# A nanobody against a Flavobacteriales NUDIX protein

The target is a NUDIX domain-containing protein from Flavobacteriales. The site comprises a helix near its C-terminus, the largely hydrophobic tail that follows, and neighboring loops and strand ends.

Target sequence: MKELNSFNVRVYAICENQGKILTVYEYHNEELYCKFPGGGLEFGEGVLDCLHREFMEELNVKIEITGHLYTQEDYLESIFDGGQILIIYYTARILDPENLMVNTEDINRLEWTDLNENPFKFLTDKIALQKLREKYFKSLDFIL

Starting nanobody: EVQLVESGGGLVQAGGSLRLSCVASGITFSSIAMAWYRQPPGNERDWVATIAFEYTKYADSVKGRFTVSRDNAKNTLYLQMNSLEPEDTATYYCWDHRNKIWGQGTLVTVSS

A model of the two together, with the target as the first chain:
């Protein structure tokens, strides 16, 4: 197989419910990393198709994608193959939460993480969390 | 079971300052959004200030005079009130937006 000198597009969705967000834990280089659910875009599918596929494959759930949140703006290079990484974050709602489960050996566990916490190690995930927090604050209704 | 308890109210002359506290019990200070409201005598409860994460927002009537803050280690929400006016006279309430819980209130009376 040829070494790809190409773009790697990754798509993630943030599912917020009552002040908690859905997070997954994956191993990378013997360390456990907290990430949002999602994965790599494949040929022949759109970015929203990718999210639907990844949530079913990884977590056994259907989702409703509720909006775009953040597209990574800075250059990001893969240290493994020299390709460029583009990351896109959406917001989504789980339609069948009774079916939610780890459905792949790539995921160690899932958690509903309090929105006040920041367990992420990757800068792009930290930025996405900040964007979600800002959106959450702006959506608060102060009139009783 | 969750309770919010306000303190720091009292009688103060116009131009003076007070600092209100709201201590949360029965929960960690993991509440995402908290707010101060006030109810002037004979009137409805009005929004004063909100804090969530690092963000704050204020009603126009208190902007520049009041500061909302919190101390997660002490499970405490604060309202620093400066340059108080007689129109600030009210019972001040702490509100937890996630749990939909009010405190019991603390009375602030500003005399002319």
């Amino acid at each position: 197989m040829k070494e790809l000198n190409s773009f790697n597009v990754r798509v993630y969705a943030i599912c917020e419910n009552q002040g908690k967000i859905l997070t997954v834990y994956e191993y990378h280089n013997e360390e456990l990393y907290c990430k949002f659910p999602g994965g790599g875009l494949e040929f022949g599918e759109g970015v929203l198709d990718c999210l639907h596929r990844e949530f079913m494959e990884e977590l056994n759930v259907k989702i409703e994608i509720t909006g775009h949140l953040y597209t990574q703006e800075d250059y990001l290079e893969s240290i493994f193959d020299g390709g460029q990484i583009l990351i896109i974050y959406y917001t989504a709602r789980i339609l069948d939460p009774e079916n939610l489960m780890v459905n792949t050996e790539d995921i160690n566990r899932l958690e509903w993480t309090d929105l006040n916490e920041n367990p992420f190690k990757f800068l792009t995930d930290k930025i996405a969390l900040q964007k979600l927090r800002e959106k959450y604050f702006k959506s608060l209704d102060f009139i009783l | 079971e969750v309770q919010l308890v306000e303190s720091g109210g009292g009688l103060v002359q116009a131009g003076g300052s007070l600092r209100l506290s709201c201590v949360a019990s029965g929960i960690t200070f993991s509440s995402i959004a908290m707010a101060w409201y006030r109810q002037p005598p004979g009137n409805e409860r009005d929004w004063v200030a909100t804090i969530a994460f690092e963000y704050t927002k204020y009603a126009d009537s208190v902007k520049g005079r009041f500061t909302v803050s919190r101390d997660n280690a002490k499970n405490t929400l604060y309202l620093q009130m400066n340059s108080l006016e007689p129109e600030d006279t009210a019972t001040y309430y702490c509100w937890d937006h996630r749990n939909k819980i009010w405190g019991q209130g603390t009375l602030v009376t500003v005399s002319s």

The structures here are models, so every effect on binding is a prediction rather than a measurement. Numbering is sequential along each chain and follows no antibody scheme.

Initially, the nanobody's CDR2 lies against the helix, while its framework residues Tyr37, Trp47 and Trp102 meet the tail at target Phe142 and Leu144. Ile32 in CDR1 sits among target Gly19, Leu115 and Tyr136, and Arg98 in CDR3 forms a salt bridge with target Asp114. All mutations are in the nanobody, each made on the template, meaning the best design so far.

## Ile32→Gln

Ile32→Gln leaves predicted affinity essentially unchanged, and the template keeps isoleucine. Glutamine still touches target Tyr136 but gives up Gly19 and Leu115. Elsewhere, binder Glu54 gains a salt bridge to target Arg133, and binder Trp102 leaves target Leu144. These changes may roughly cancel.

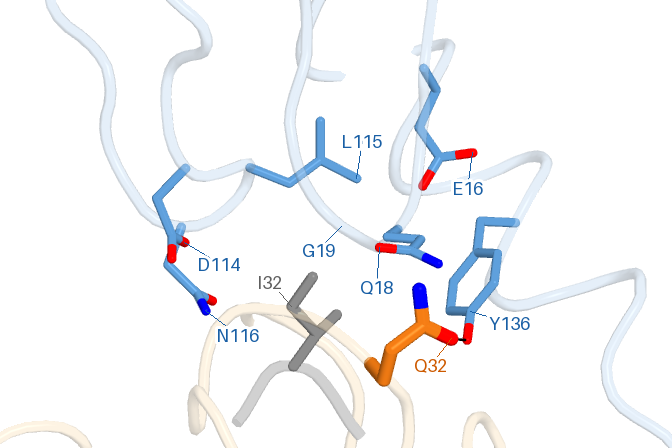
Ile32→Gln near target Gly19, Leu115 and Tyr136, with the old side chain gray, the new one orange and target residues blue. In every panel, a dashed line is a polar contact in that particular model; the discussion ignores those that don't recur across predictions.

## Phe53→Asp

Phe53→Asp, in CDR2, is predicted to destabilize the complex severely. The phenyl ring lies against target Leu115, Asn116, Arg133 and Tyr136, whereas the mutant cannot be placed reliably. A small, charged group is probably a poor substitute for that broad nonpolar face, even with an arginine nearby.

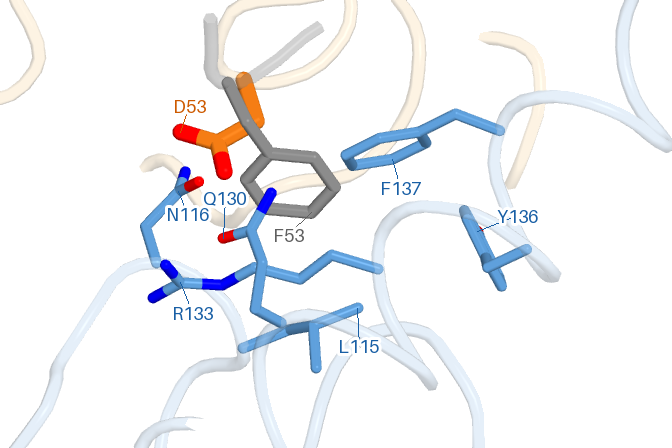
Phe53→Asp with target Leu115, Asn116, Arg133 and Tyr136.

## Tyr55→Met

The Tyr55→Met mutant is predicted to bind more tightly and becomes the template. Both side chains reach from CDR2 to Arg133, Glu134 and Phe137 on the target helix, and binder Ser31 now gains a backbone hydrogen bond to target Asn116. Flexible methionine may fit the helix surface better than a rigid ring does.

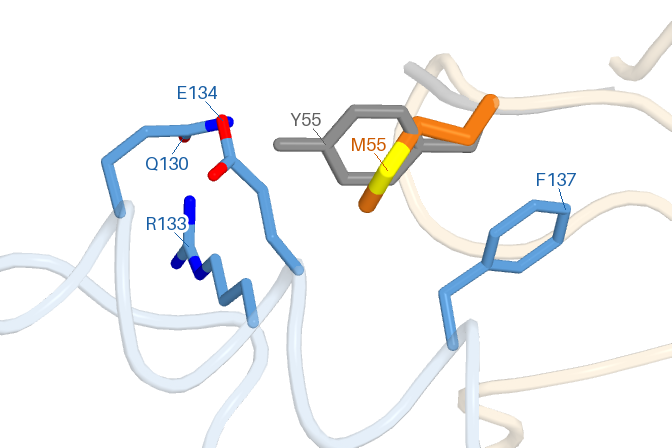
Tyr55→Met beside target Arg133, Glu134 and Phe137.

## Phe53→Thr

With Phe53→Thr, predicted affinity is much lower, so phenylalanine stays. The ring's packing on target Leu115, Asn116, Arg133 and Tyr136 gives way to an uncertain binding mode. Since threonine is neutral, losing the large aromatic surface seems a better explanation than charge for both this result and the aspartate's.

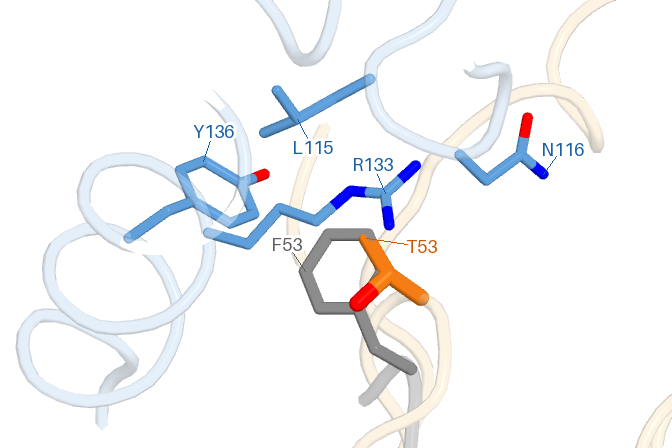
Phe53→Thr among target Leu115, Asn116, Arg133 and Tyr136.

## Ile32→Tyr

Ile32→Tyr is predicted to weaken binding and is dropped. Tyrosine preserves the contacts with target Gly19, Leu115 and Tyr136 and adds a hydrogen bond to the Gly19 backbone, but binder Arg98 loses its own bond there. The bulky ring may crowd this corner, merely trading one hydrogen bond for another.

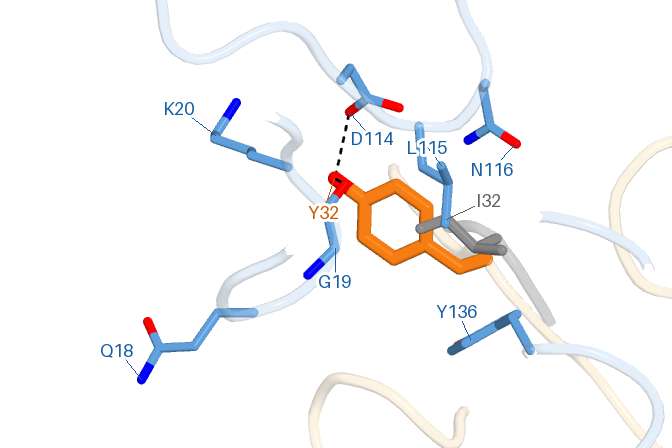
Ile32→Tyr with target Gly19, Leu115 and Tyr136.

## Ala33→Trp

Ala33→Trp, in CDR1, is far inferior to the template by the score. Alanine touches target Leu140, and tryptophan reaches Phe142 as well. However, binder His97 loses target Leu140, binder Arg98 loses its bond to target Gly19, and the backbone bond to target Asn116 shifts from binder Ser31 to Ser30. The indole appears to make room by displacing its neighbors.

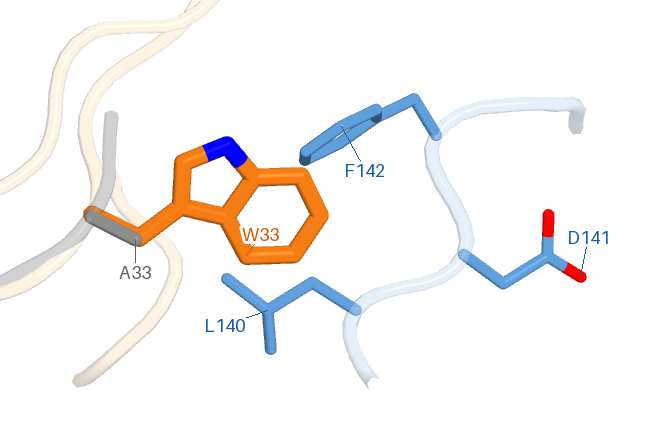
Ala33→Trp beside target Leu140, Asp141 and Phe142.

## Ile32→Val

The Ile32→Val mutant is predicted to bind more weakly and is set aside. Valine retains target Leu115 and Tyr136 but no longer meets Gly19. Being a carbon shorter, it probably fills the space less completely.

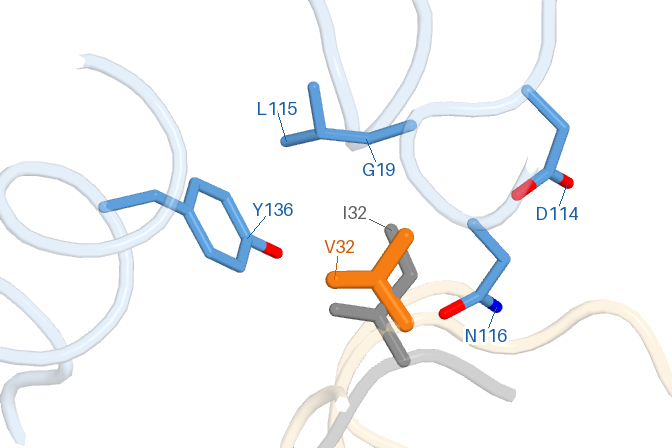
Ile32→Val near target Gly19, Leu115 and Tyr136.

## Ser30→Asn/Ile32→Leu

Together, Ser30→Asn/Ile32→Leu are predicted to stabilize the complex, and both join Met55 in the template. Leucine keeps isoleucine's partners and adds target Asn116. Ser30 only grazes target Asp114 and Asn116, and its replacement makes no persistent contact. The contacts point toward leucine, but neither mutation is tested alone, so the credit belongs to the pair.

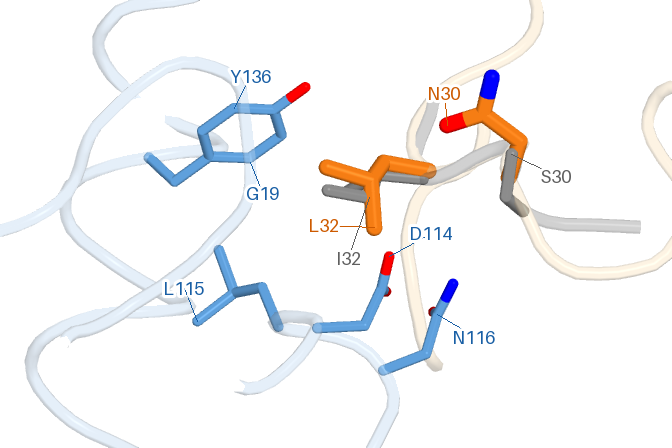
Ser30→Asn/Ile32→Leu with target Gly19, Asp114, Leu115, Asn116 and Tyr136.

## Ala33→Leu/Arg98→Leu

Ala33→Leu/Arg98→Leu is predicted to weaken binding greatly, and neither mutation is kept. In the template, Ala33 rests on target Leu140, while Arg98 pairs with target Asp114 and hydrogen-bonds to the backbone of Gln18 and Gly19. The mutant has no dependable placement. Leucine cannot supply arginine's polar interactions and may also crowd position 33, but these effects cannot be separated.

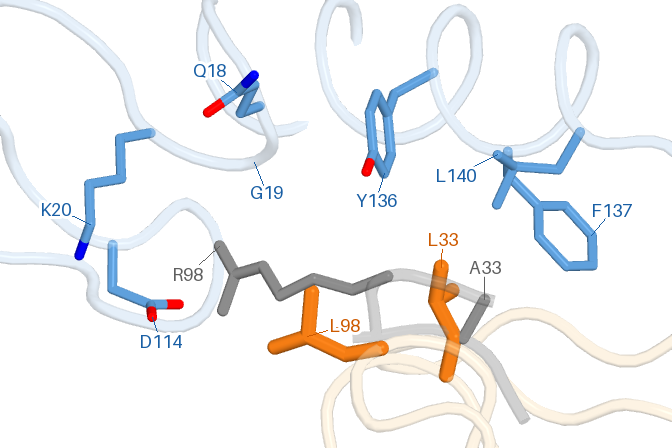
Ala33→Leu/Arg98→Leu with target Gln18, Gly19, Asp114 and Leu140.

## Leu32→Pro/His97→Arg

Predicted affinity is far lower for Leu32→Pro/His97→Arg, so the template stands. Proline holds on to target Asn116 and Tyr136 but loses Gly19 and Leu115, and binder Asn30 gains a backbone hydrogen bond to Asn116. In CDR3, arginine contacts target Leu140 as histidine does, though it brings a charge toward that nonpolar side chain. Either mutation could contribute.

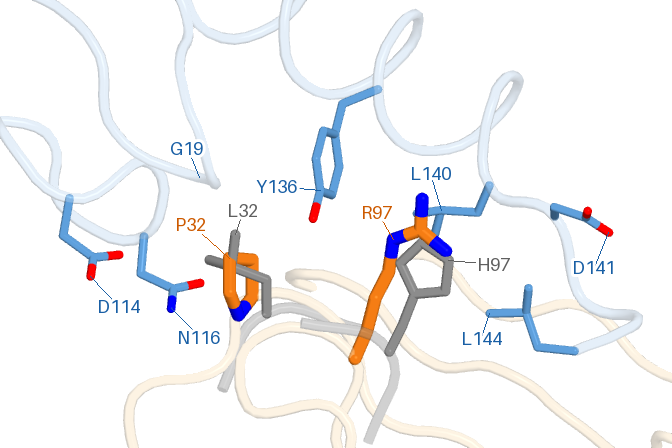
Leu32→Pro/His97→Arg near target Gly19, Asn116, Tyr136 and Leu140.

## Leu32→Pro

Alone, Leu32→Pro is predicted to destabilize the complex and is discarded. Of leucine's target partners only Tyr136 remains, and the backbone bond to target Asn116 passes from binder Ser31 to Asn30. Proline's short reach and constrained backbone may both matter. The penalty is smaller than the double mutant's, suggesting that Arg97 adds a cost, at least alongside proline.

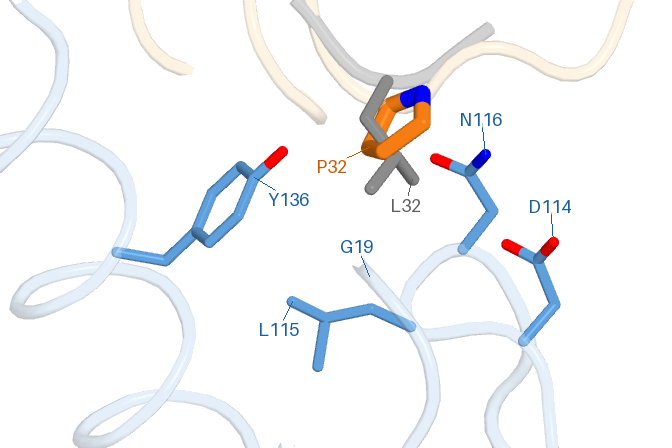
Leu32→Pro among target Gly19, Leu115, Asn116 and Tyr136.

## Leu32→Val

Leu32→Val is inferior by the score, and leucine remains. Valine touches target Gly19, Leu115 and Tyr136 but misses Asn116. The lost contact differs from that in the earlier valine mutant, yet both results suggest a side chain too short for the site.

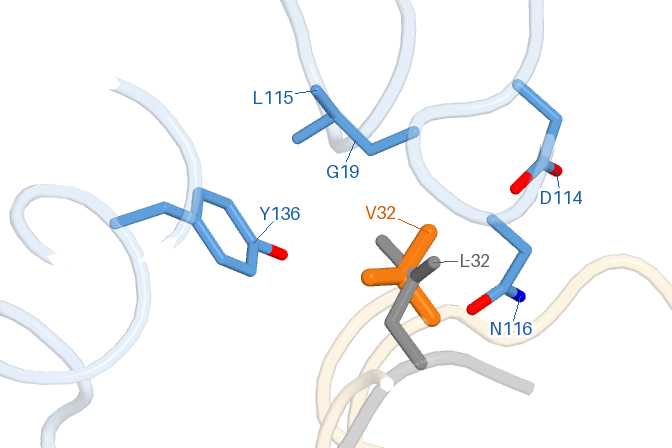
Leu32→Val beside target Gly19, Leu115, Asn116 and Tyr136.

## Thr56→Tyr/Arg98→Thr

The Thr56→Tyr/Arg98→Thr mutant is predicted to bind more weakly than the template. Position 56, in CDR2, merely brushes target Phe137 with either side chain. Thr98 makes no lasting contact, forfeiting the salt bridge to target Asp114 and the bonds to Gln18 and Gly19. That loss is the likelier cause, although no mutant isolates it.

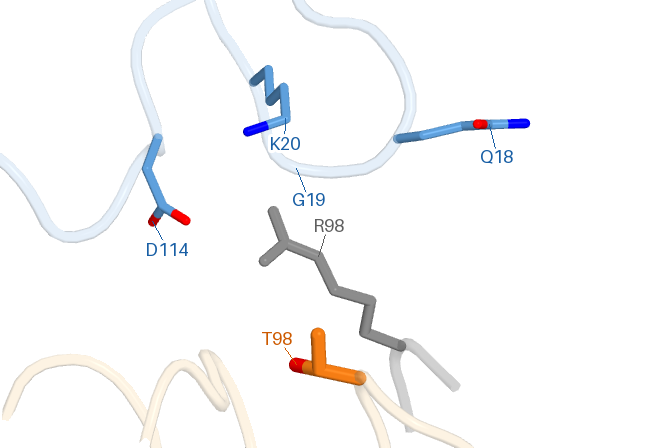
Arg98→Thr with target Gln18, Gly19, Lys20 and Asp114.

## Leu32→Ser

Leu32→Ser lowers predicted affinity and is not retained. Where leucine nestles among target Gly19, Leu115, Asn116 and Tyr136, serine only skims Asn116 and Tyr136. Binder Arg98 also loses its bond to Gly19. So small a residue probably leaves the space underfilled.

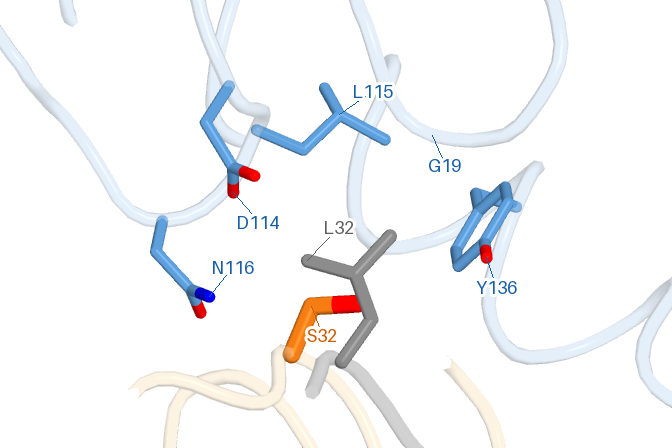
Leu32→Ser near target Gly19, Leu115, Asn116 and Tyr136.

## Phe53→Trp

Phe53→Trp is predicted to strengthen binding and enters the template. Tryptophan preserves the packing on target Leu115, Arg133 and Tyr136, and the contact with Asn116 becomes a hydrogen bond. Meanwhile, binder Leu32 loses target Asn116, binder Ala33 loses target Leu140, and binder Arg98 loses its bond to target Gly19. A broader ring that can also donate a hydrogen bond plausibly outweighs those losses.

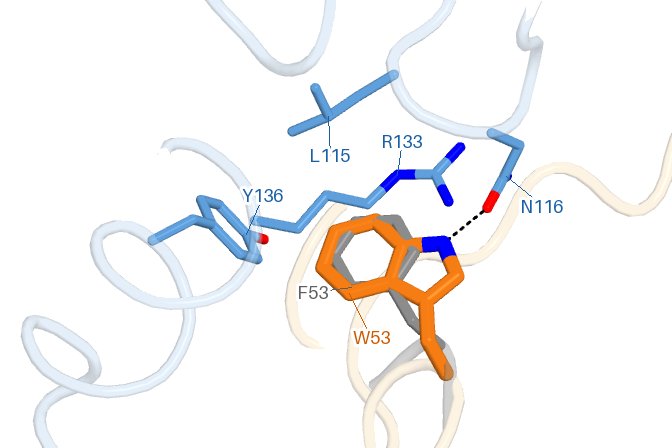
Phe53→Trp with target Leu115, Asn116, Arg133 and Tyr136.

## The final design

The best design overall carries Ser30→Asn/Ile32→Leu/Phe53→Trp/Tyr55→Met. It is far superior to the starting nanobody by the score, and its interface is modeled with confidence.

Final sequence: EVQLVESGGGLVQAGGSLRLSCVASGITFNSLAMAWYRQPPGNERDWVATIAWEMTKYADSVKGRFTVSRDNAKNTLYLQMNSLEPEDTATYYCWDHRNKIWGQGTLVTVSS

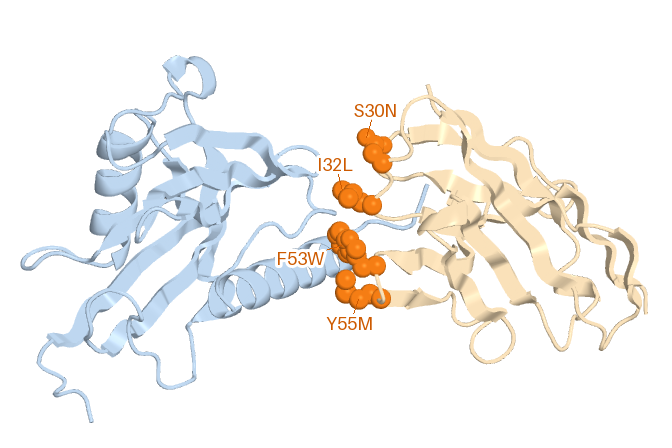
The whole final complex, with the target pale blue, the nanobody pale orange and side chains that differ from the start as orange spheres.

## What this target wants from a binder

Along the target helix, the predictions favor a large aromatic at binder position 53, with tryptophan the best tried, and methionine over tyrosine at 55. At 32, facing target Gly19, Leu115 and Tyr136, they favor a medium-length side chain. Leucine, introduced with Asn30, does best, and glutamine's tie with isoleucine suggests that reach may matter as much as hydrophobicity.

The favored model also keeps polar anchors: binder Arg98 against target Asp114 and the Gln18 backbone, and a backbone bond from binder Ser31 to target Asn116. Binder Tyr37, Arg45, Trp47, Thr50, Ala52, Lys57 and Trp102 cover target Phe137, Phe142 and Leu144, though alternatives there are untested.

The predictions disfavor small polar residues at 53, short side chains, proline or tyrosine at 32, and tryptophan in place of alanine at 33. They also argue against replacing Arg98, or His97 where it meets target Leu140, although that evidence comes only from double mutants.